Target: an ArsR family transcriptional regulator from unclassified Candidatus Bathyarchaeota.

Target sequence: MKITIDDEILAIYEDLPEVFKLGDVRERIKKKIPLPTLHVNLERMIKVGLISRIEIPNKKTRRYHRNFKNLKEWFEVCVVKPLKEKRKEETIKV

Starting minibinder sequence: QEKKEEREKEIKEEVKNYSPIVQVAYQVFLVLRRSGEFSELLERLKKEAENIKDPKERRRIDKLLKILLEVEQGKVSVDEFLEFLKEFEESQ

This is the structural model for those sequences.
Amino acid sequence: MKITIDDEILAIYEDLPEVFKLGDVRERIKKKIPLPTLHVNLERMIKVGLISRIEIPNKKTRRYHRNFKNLKEWFEVCVVKPLKEKRKEETIKV
Amino acid sequence: QEKKEEREKEIKEEVKNYSPIVQVAYQVFLVLRRSGEFSELLERLKKEAENIKDPKERRRIDKLLKILLEVEQGKVSVDEFLEFLKEFEESQ
């Protein structure tokens, strides 16, 4: 299954507020992305840990948390560190 | 030049068979490489590696750093970097 995130959304990731709404993403990208497609992209970002969903009581507007300062930090934490930790676990078990 | 573009298209199709993390990692790697931020990541990882005392962990990190550095220098192709990521996925 293909998992891709729109390149423009990735490019503006570090410019997003730490807590943001879908409209914050729309304001920062230049192309028009249909609302359903934008939701799909946000769900993919949640799936790989770039953002988290925040539930706010009595609010219909969904809020999101930007989990890292930039893509570099995400790469370090979500790609590089797990590679190191995975090797550790294998060594301990053997 | 034209062979590079064909190879990049093939890699994009091949990456679709990997986990979500690996697929997005490839995307982010390309973004960081274009922006020049990949060198900053390498410098930080080198500093972290200096503090590691466990010989086995030191070897793993040195291997990772060597691959990342060689990709940055153009000595290792994007294909070889993809194979490195694939080894991570298979070891899970």

All structures and outcomes here are computed, with effects on binding inferred from models of the complex rather than measured.

## Candidate 1: F29→L

F29, on the binder's helix 2, only grazes the target's F75. What does a smaller, nonaromatic side chain do here?

Prediction: Affinity rises sharply, and this candidate becomes the baseline. L29 packs against F75, as does binder A25, and binder V31 reaches the target's L10 and A11, though binder K16 leaves target K2. Removing the ring probably lets helix 2 settle more closely.

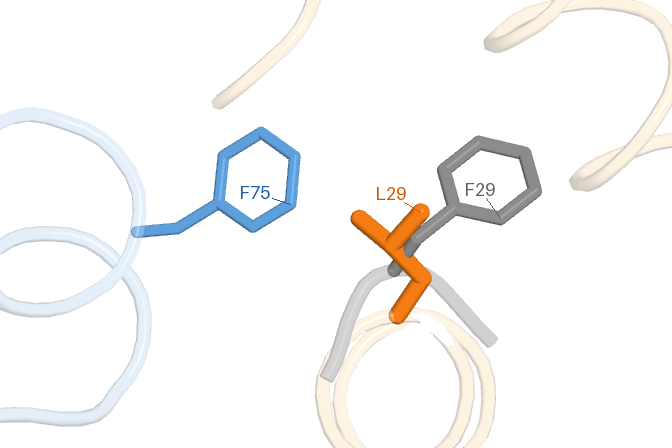
F29→L beside target F75, with the old side chain in gray, the new one in orange and target residues in blue. Throughout, dashed lines are the polar contacts of just the one model drawn; the discussion ignores those that don't recur across predictions.

## Candidate 2: L82→E

L82, on binder helix 5, has no lasting contact with the target. Does a negative charge there matter?

Prediction: The candidate ranks higher and is the new baseline. E82 makes no lasting contact either, but binder V28 now meets target L10, and binder L64 meets target L83. Any benefit appears to be indirect.

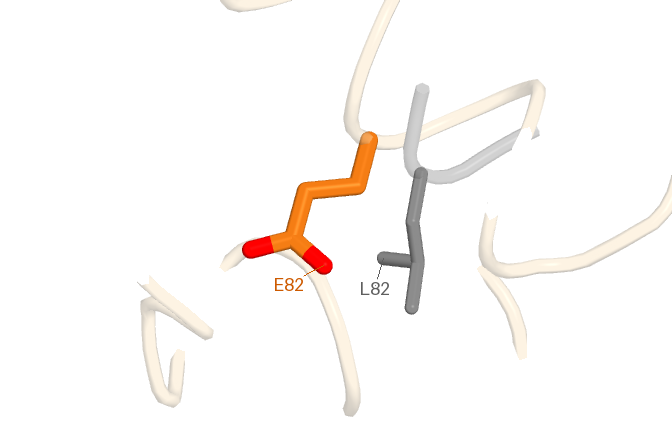
L82→E, with no target residue near enough to be drawn.

## Candidate 3: L32→V + R60→Q

Binder L32, on helix 2, rests against target K72, while R60, on helix 4, hydrogen-bonds to the backbone of target L83. What if both are shortened?

Prediction: Affinity falls steeply, so the baseline stays. V32 still touches K72, but Q60 trades the hydrogen bond for packing on target R87. Contacts elsewhere with the target's L10, E76 and L83 disappear. Shorter reach may be the cause, but neither substitution can be singled out.

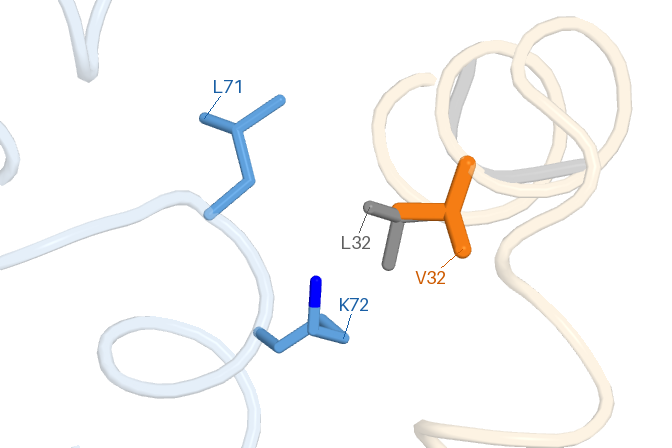
L32→V with target L71 and K72.

## Candidate 4: L32→F

How does an aromatic ring fare in place of binder L32, which packs against target K72?

Prediction: It is far inferior by the score and is dropped. F32 touches the target's L71, K72 and F75, yet binder V28 and V31 lose target L10, and binder Q27 loses target T4. The ring may gain its contacts by prying the rest of helix 2 away.

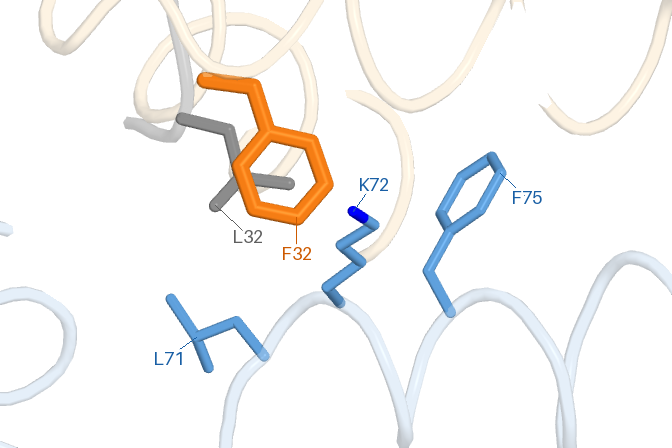
L32→F among target L71, K72 and F75.

## Candidate 5: V24→I + E57→Y

Binder V24, on helix 2, nestles among the target's I5, V48 and W74. E57, on helix 4, just brushes target K84 and K88. What comes of enlarging both?

Prediction: The ranking is essentially unchanged, and the baseline is kept. I24 retains valine's partners and adds target I3 and T4, while Y57 only skims target K84 and R87. The pocket seems to have room for an extra carbon, although the two effects could be offsetting each other.

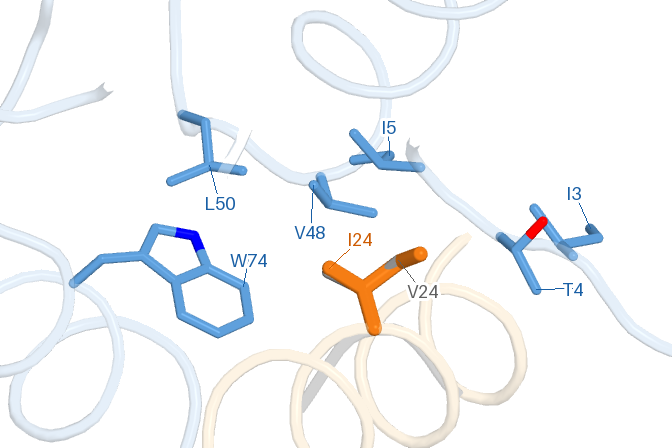
V24→I with target I3, T4, I5, V48, L50 and W74.

## Candidate 6: L29→Y

Binder L29 packs against target F75. What happens with tyrosine in its place?

Prediction: Affinity drops a long way, and leucine stays. Y29 finds no stable partner, binder V28 loses target L10, and the salt bridge from binder E37 to target K72 breaks. Together with the original phenylalanine, this suggests that a ring fits poorly at position 29.

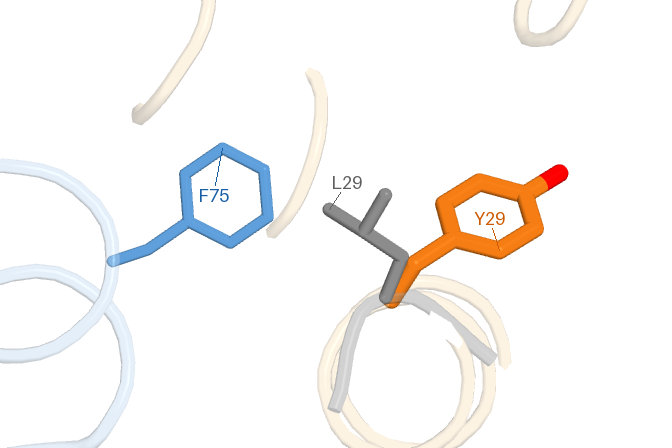
L29→Y beside target F75.

## Candidate 7: R34→M

R34, on binder helix 2, forms a salt bridge with target D7. Can uncharged methionine stand in for it?

Prediction: The candidate ranks far lower and is set aside. The model finds no reliable way to dock it. Methionine is long and flexible but cannot pair with aspartate, so the lost salt bridge is a likely cause.

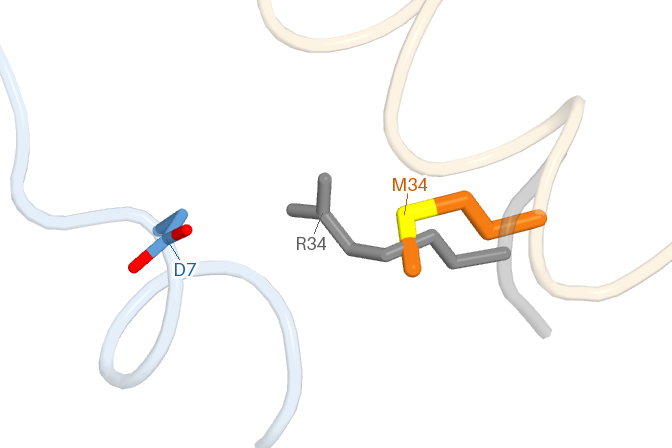
R34→M near target D7.

## Candidate 8: Y18→F + L29→A

Y18 lies in a binder loop without lasting target contact, and binder L29 packs against target F75. What follows from removing the hydroxyl of one and most of the side chain of the other?

Prediction: Affinity rises, and both substitutions enter the baseline. F18 has no steady partner and A29 hardly reaches F75, but binder V28 and F38 now pack on that ring, and binder L32 gains target L71. Contacts with the target's W74 and A11 are lost, as is the bridge from binder E37 to target K72. Alanine may make room for its neighbours, though its share cannot be separated from that of F18.

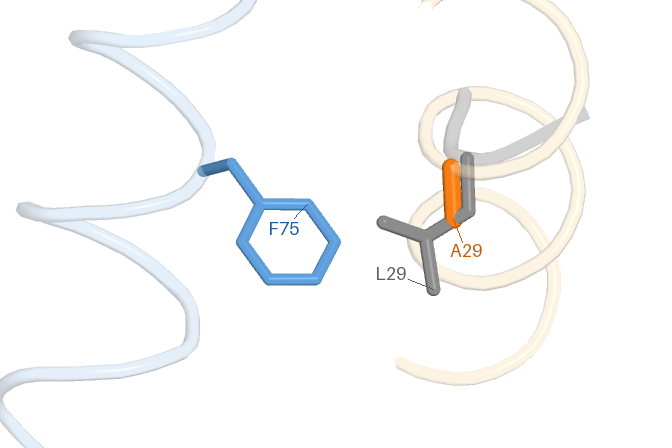
L29→A beside target F75.

## Candidate 9: L30→F

L30 is on binder helix 2 but makes no consistent target contact. What does a larger hydrophobic residue do there?

Prediction: It is much inferior by the score, so L30 remains. F30 finds no partner, and the binder shifts. Its E48 gains a salt bridge to target R87, but packing on target V79 and L71 goes, along with binder R60's hydrogen bond. The ring may disturb the binder's seating indirectly.

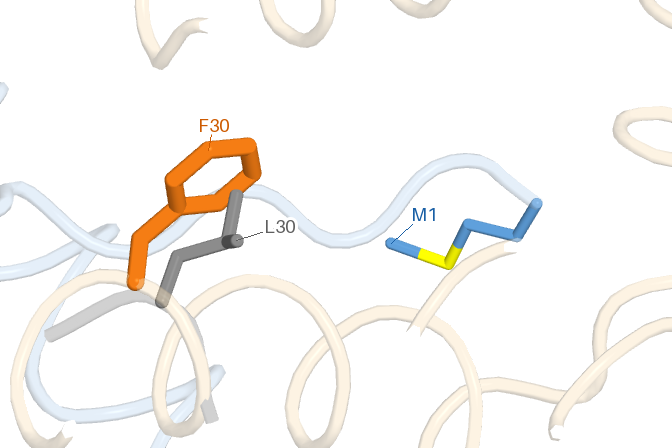
L30→F near target M1.

## Candidate 10: L32→F

With alanine at position 29, binder L32 touches both L71 and K72 of the target. How does phenylalanine do in this setting?

Prediction: Affinity again falls heavily, and the baseline holds. This time no dependable binding pose emerges. Whatever space A29 frees apparently does not accommodate a ring at 32.

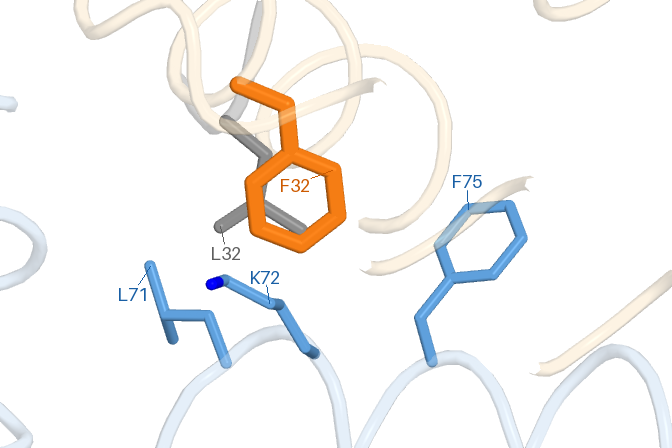
L32→F with target L71, K72 and F75.

## Candidate 11: L32→F + R60→N

Binder L32 contacts target L71 and K72, and binder R60 hydrogen-bonds to the backbone of target L83. What if phenylalanine at 32 is paired with a short amide at 60?

Prediction: The pair ranks far lower and is not kept. Its placement on the target is uncertain. L32→F alone has the same effect, so this shows only that N60 offers no rescue.

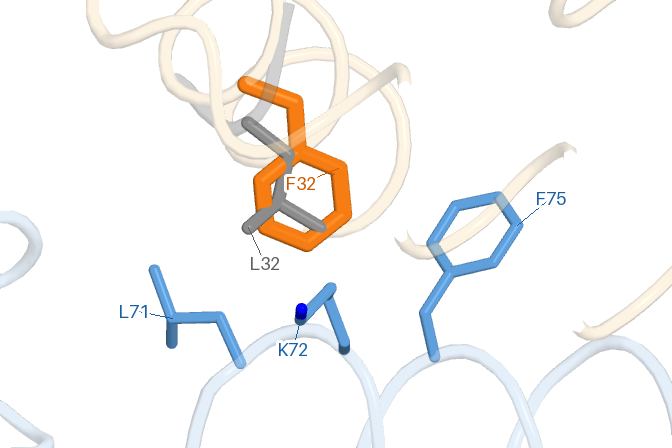
L32→F with target L71, K72 and F75.

## Candidate 12: V24→M + L85→V

Binder V24 sits against target I5, V48 and W74, and L85, on helix 5, against target L83. What does lengthening the first and shortening the second do?

Prediction: Affinity falls markedly, and both are discarded. M24 keeps the same partners, but V85 no longer reaches L83. Binder Q23 and F88 gain contacts, while binder V28 and L32 lose target L71, and V28 also loses target F75. Methionine might displace helix 2, or valine might be too short; the pairing leaves this open.

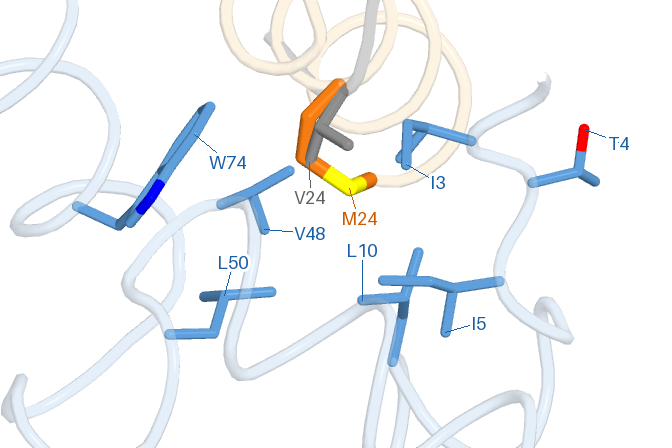
V24→M with target I3, T4, I5, L10, V48, L50 and W74.

## Candidate 13: S35→R

S35, on binder helix 2, has no regular partner on the target. What does a long, positive side chain bring?

Prediction: The candidate ranks much lower, and serine stays. R35 forms a salt bridge with target E14 and a hydrogen bond to the backbone of target A11. However, the pose moves and packing on the target's L10, L71 and V79 is lost. The polar gains seem to come at the expense of hydrophobic fit.

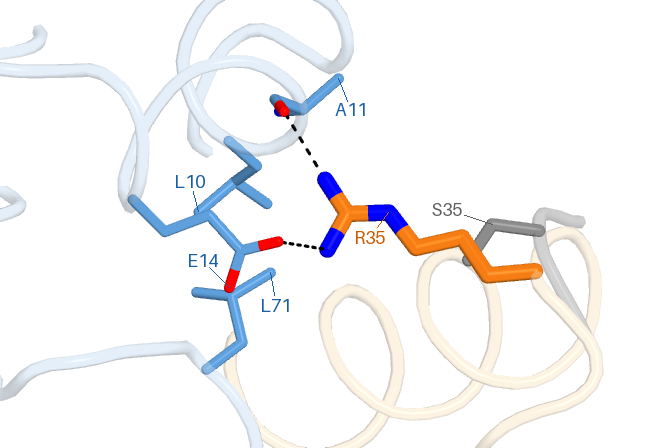
S35→R with target L10, A11, E14 and L71.

## Candidate 14: L68→D

L68, on binder helix 4, packs against target F75. How does aspartate fare there?

Prediction: It is far inferior by the score and is not adopted. No trustworthy pose is found. Burying a charge beside an aromatic ring is probably costly, and aspartate may also weaken the helix.

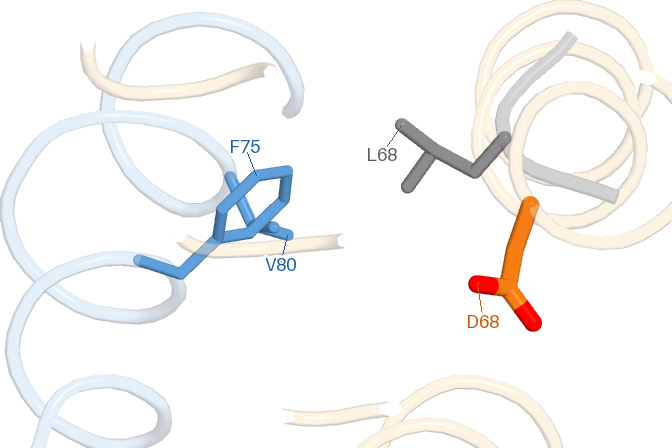
L68→D, laid onto the baseline's pose, with target F75 and V80.

## Candidate 15: Y26→L

Y26, on binder helix 2, lies against M1 at the start of the target chain. Can leucine fill that role?

Prediction: Affinity declines sharply, leaving the baseline in place. L26 does not hold M1, and the binder moves, picking up contacts with target W74 and A11 but losing others with V79, L83 and K84. Tyrosine's reach and flat face may help fix the binder's orientation.

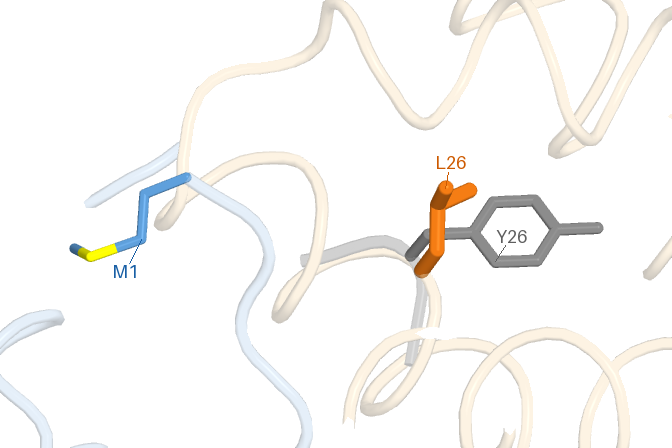
Y26→L beside target M1.

## Candidate 16: K16→Y

K16, on binder helix 1, has no persistent target contact in the baseline. What does exchanging its charge for a ring do?

Prediction: The candidate ranks far lower, so lysine is retained. Y16 has no steady partner either. Binder I21 gains target W74 while binder V28 loses target F75, modest changes that do not explain so large a drop.

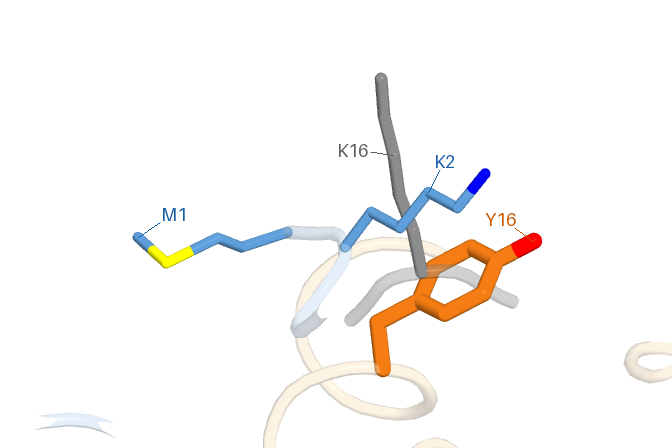
K16→Y near target M1 and K2.

## Candidate 17: F38→A

F38, on binder helix 3, packs against target F75. What happens when it is cut back to alanine?

Prediction: Affinity falls greatly, and F38 stays. The model cannot place this binder with confidence. Removing the ring likely leaves a cavity beside F75 and may loosen the binder's own core.

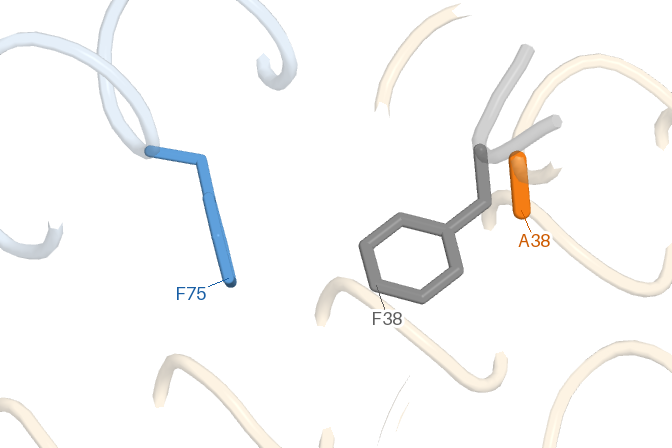
F38→A beside target F75.

## Candidate 18: L32→F + I61→Y

Binder L32 touches target L71 and K72, and I61, on helix 4, touches target K84. How does the binder fare with rings at both positions?

Prediction: It is greatly inferior by the score, and neither is carried forward. F32 adds target F75 to its partners, but Y61 loses K84 and binder L64 loses target L83. Since L32→F is harmful alone, the part played by Y61 is unclear.

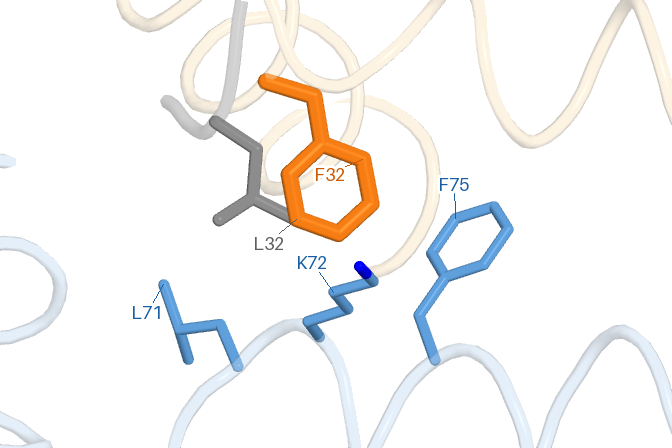
L32→F among target L71, K72 and F75.

## Candidate 19: F38→L

Can leucine, hydrophobic but smaller, replace the ring of binder F38 against target F75?

Prediction: Affinity falls, though less than with alanine, and the baseline stands. L38 makes no steady target contact, and binder L41 loses target K72 while binder I21 gains target W74. Leucine probably fills only part of the space that phenylalanine occupies.

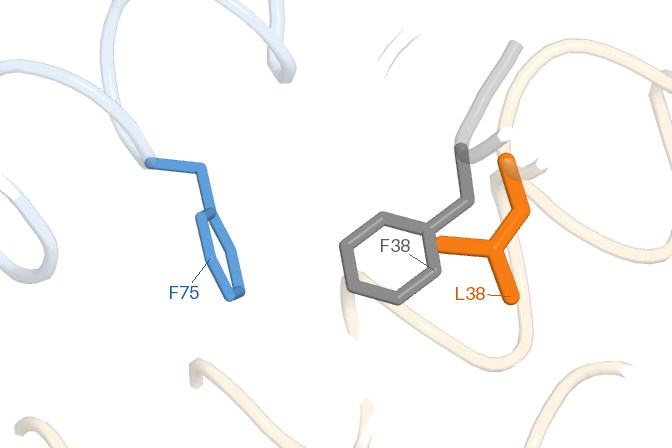
F38→L beside target F75.

## What the predictions favor

The best design is candidate 8, which carries Y18→F + F29→A + L82→E relative to the start. It ranks far higher than the starting binder, and its modelled interface is confident.

Final sequence: QEKKEEREKEIKEEVKNFSPIVQVAYQVALVLRRSGEFSELLERLKKEAENIKDPKERRRIDKLLKILLEVEQGKVSVDEFEEFLKEFEESQ

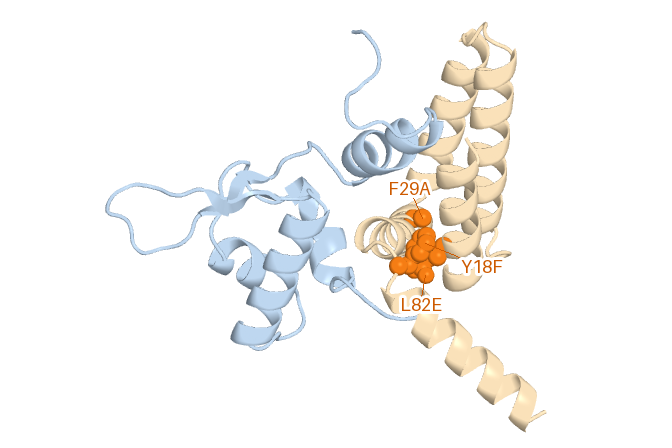
The whole final complex, with the target in pale blue, the binder in pale orange and the side chains that differ from the start as orange spheres.

The predictions favor a close hydrophobic fit led by binder helix 2. Its V24, A25, V28, V31 and L32 cover the target's I5, L10, V48, L71, W74, F75 and V79. Position 24 suits valine and perhaps isoleucine, position 32 does best with leucine, and position 29 prefers a nonaromatic residue, leucine or alanine. Around target F75, the models favor a full ring at binder position 38 and a hydrophobic side chain at 68. Tyrosine at 26 is preferred against target M1.

Polar contacts border this patch. Binder R34 pairs with target D7, and its positive charge appears important. Binder Q27 hydrogen-bonds to target D7 and the I5 backbone, while binder E40 and R44 pair with target K72 and E76, though these three were never varied. Binder R60, I61 and L85 meet target L83 and K84, but were changed only alongside other positions.

The predictions argue against rings at binder positions 16, 29, 30 and 32, a smaller residue at 38, aspartate at 68 and arginine at 35. Extra contacts at one residue bring no predicted gain when the surrounding hydrophobic packing is lost.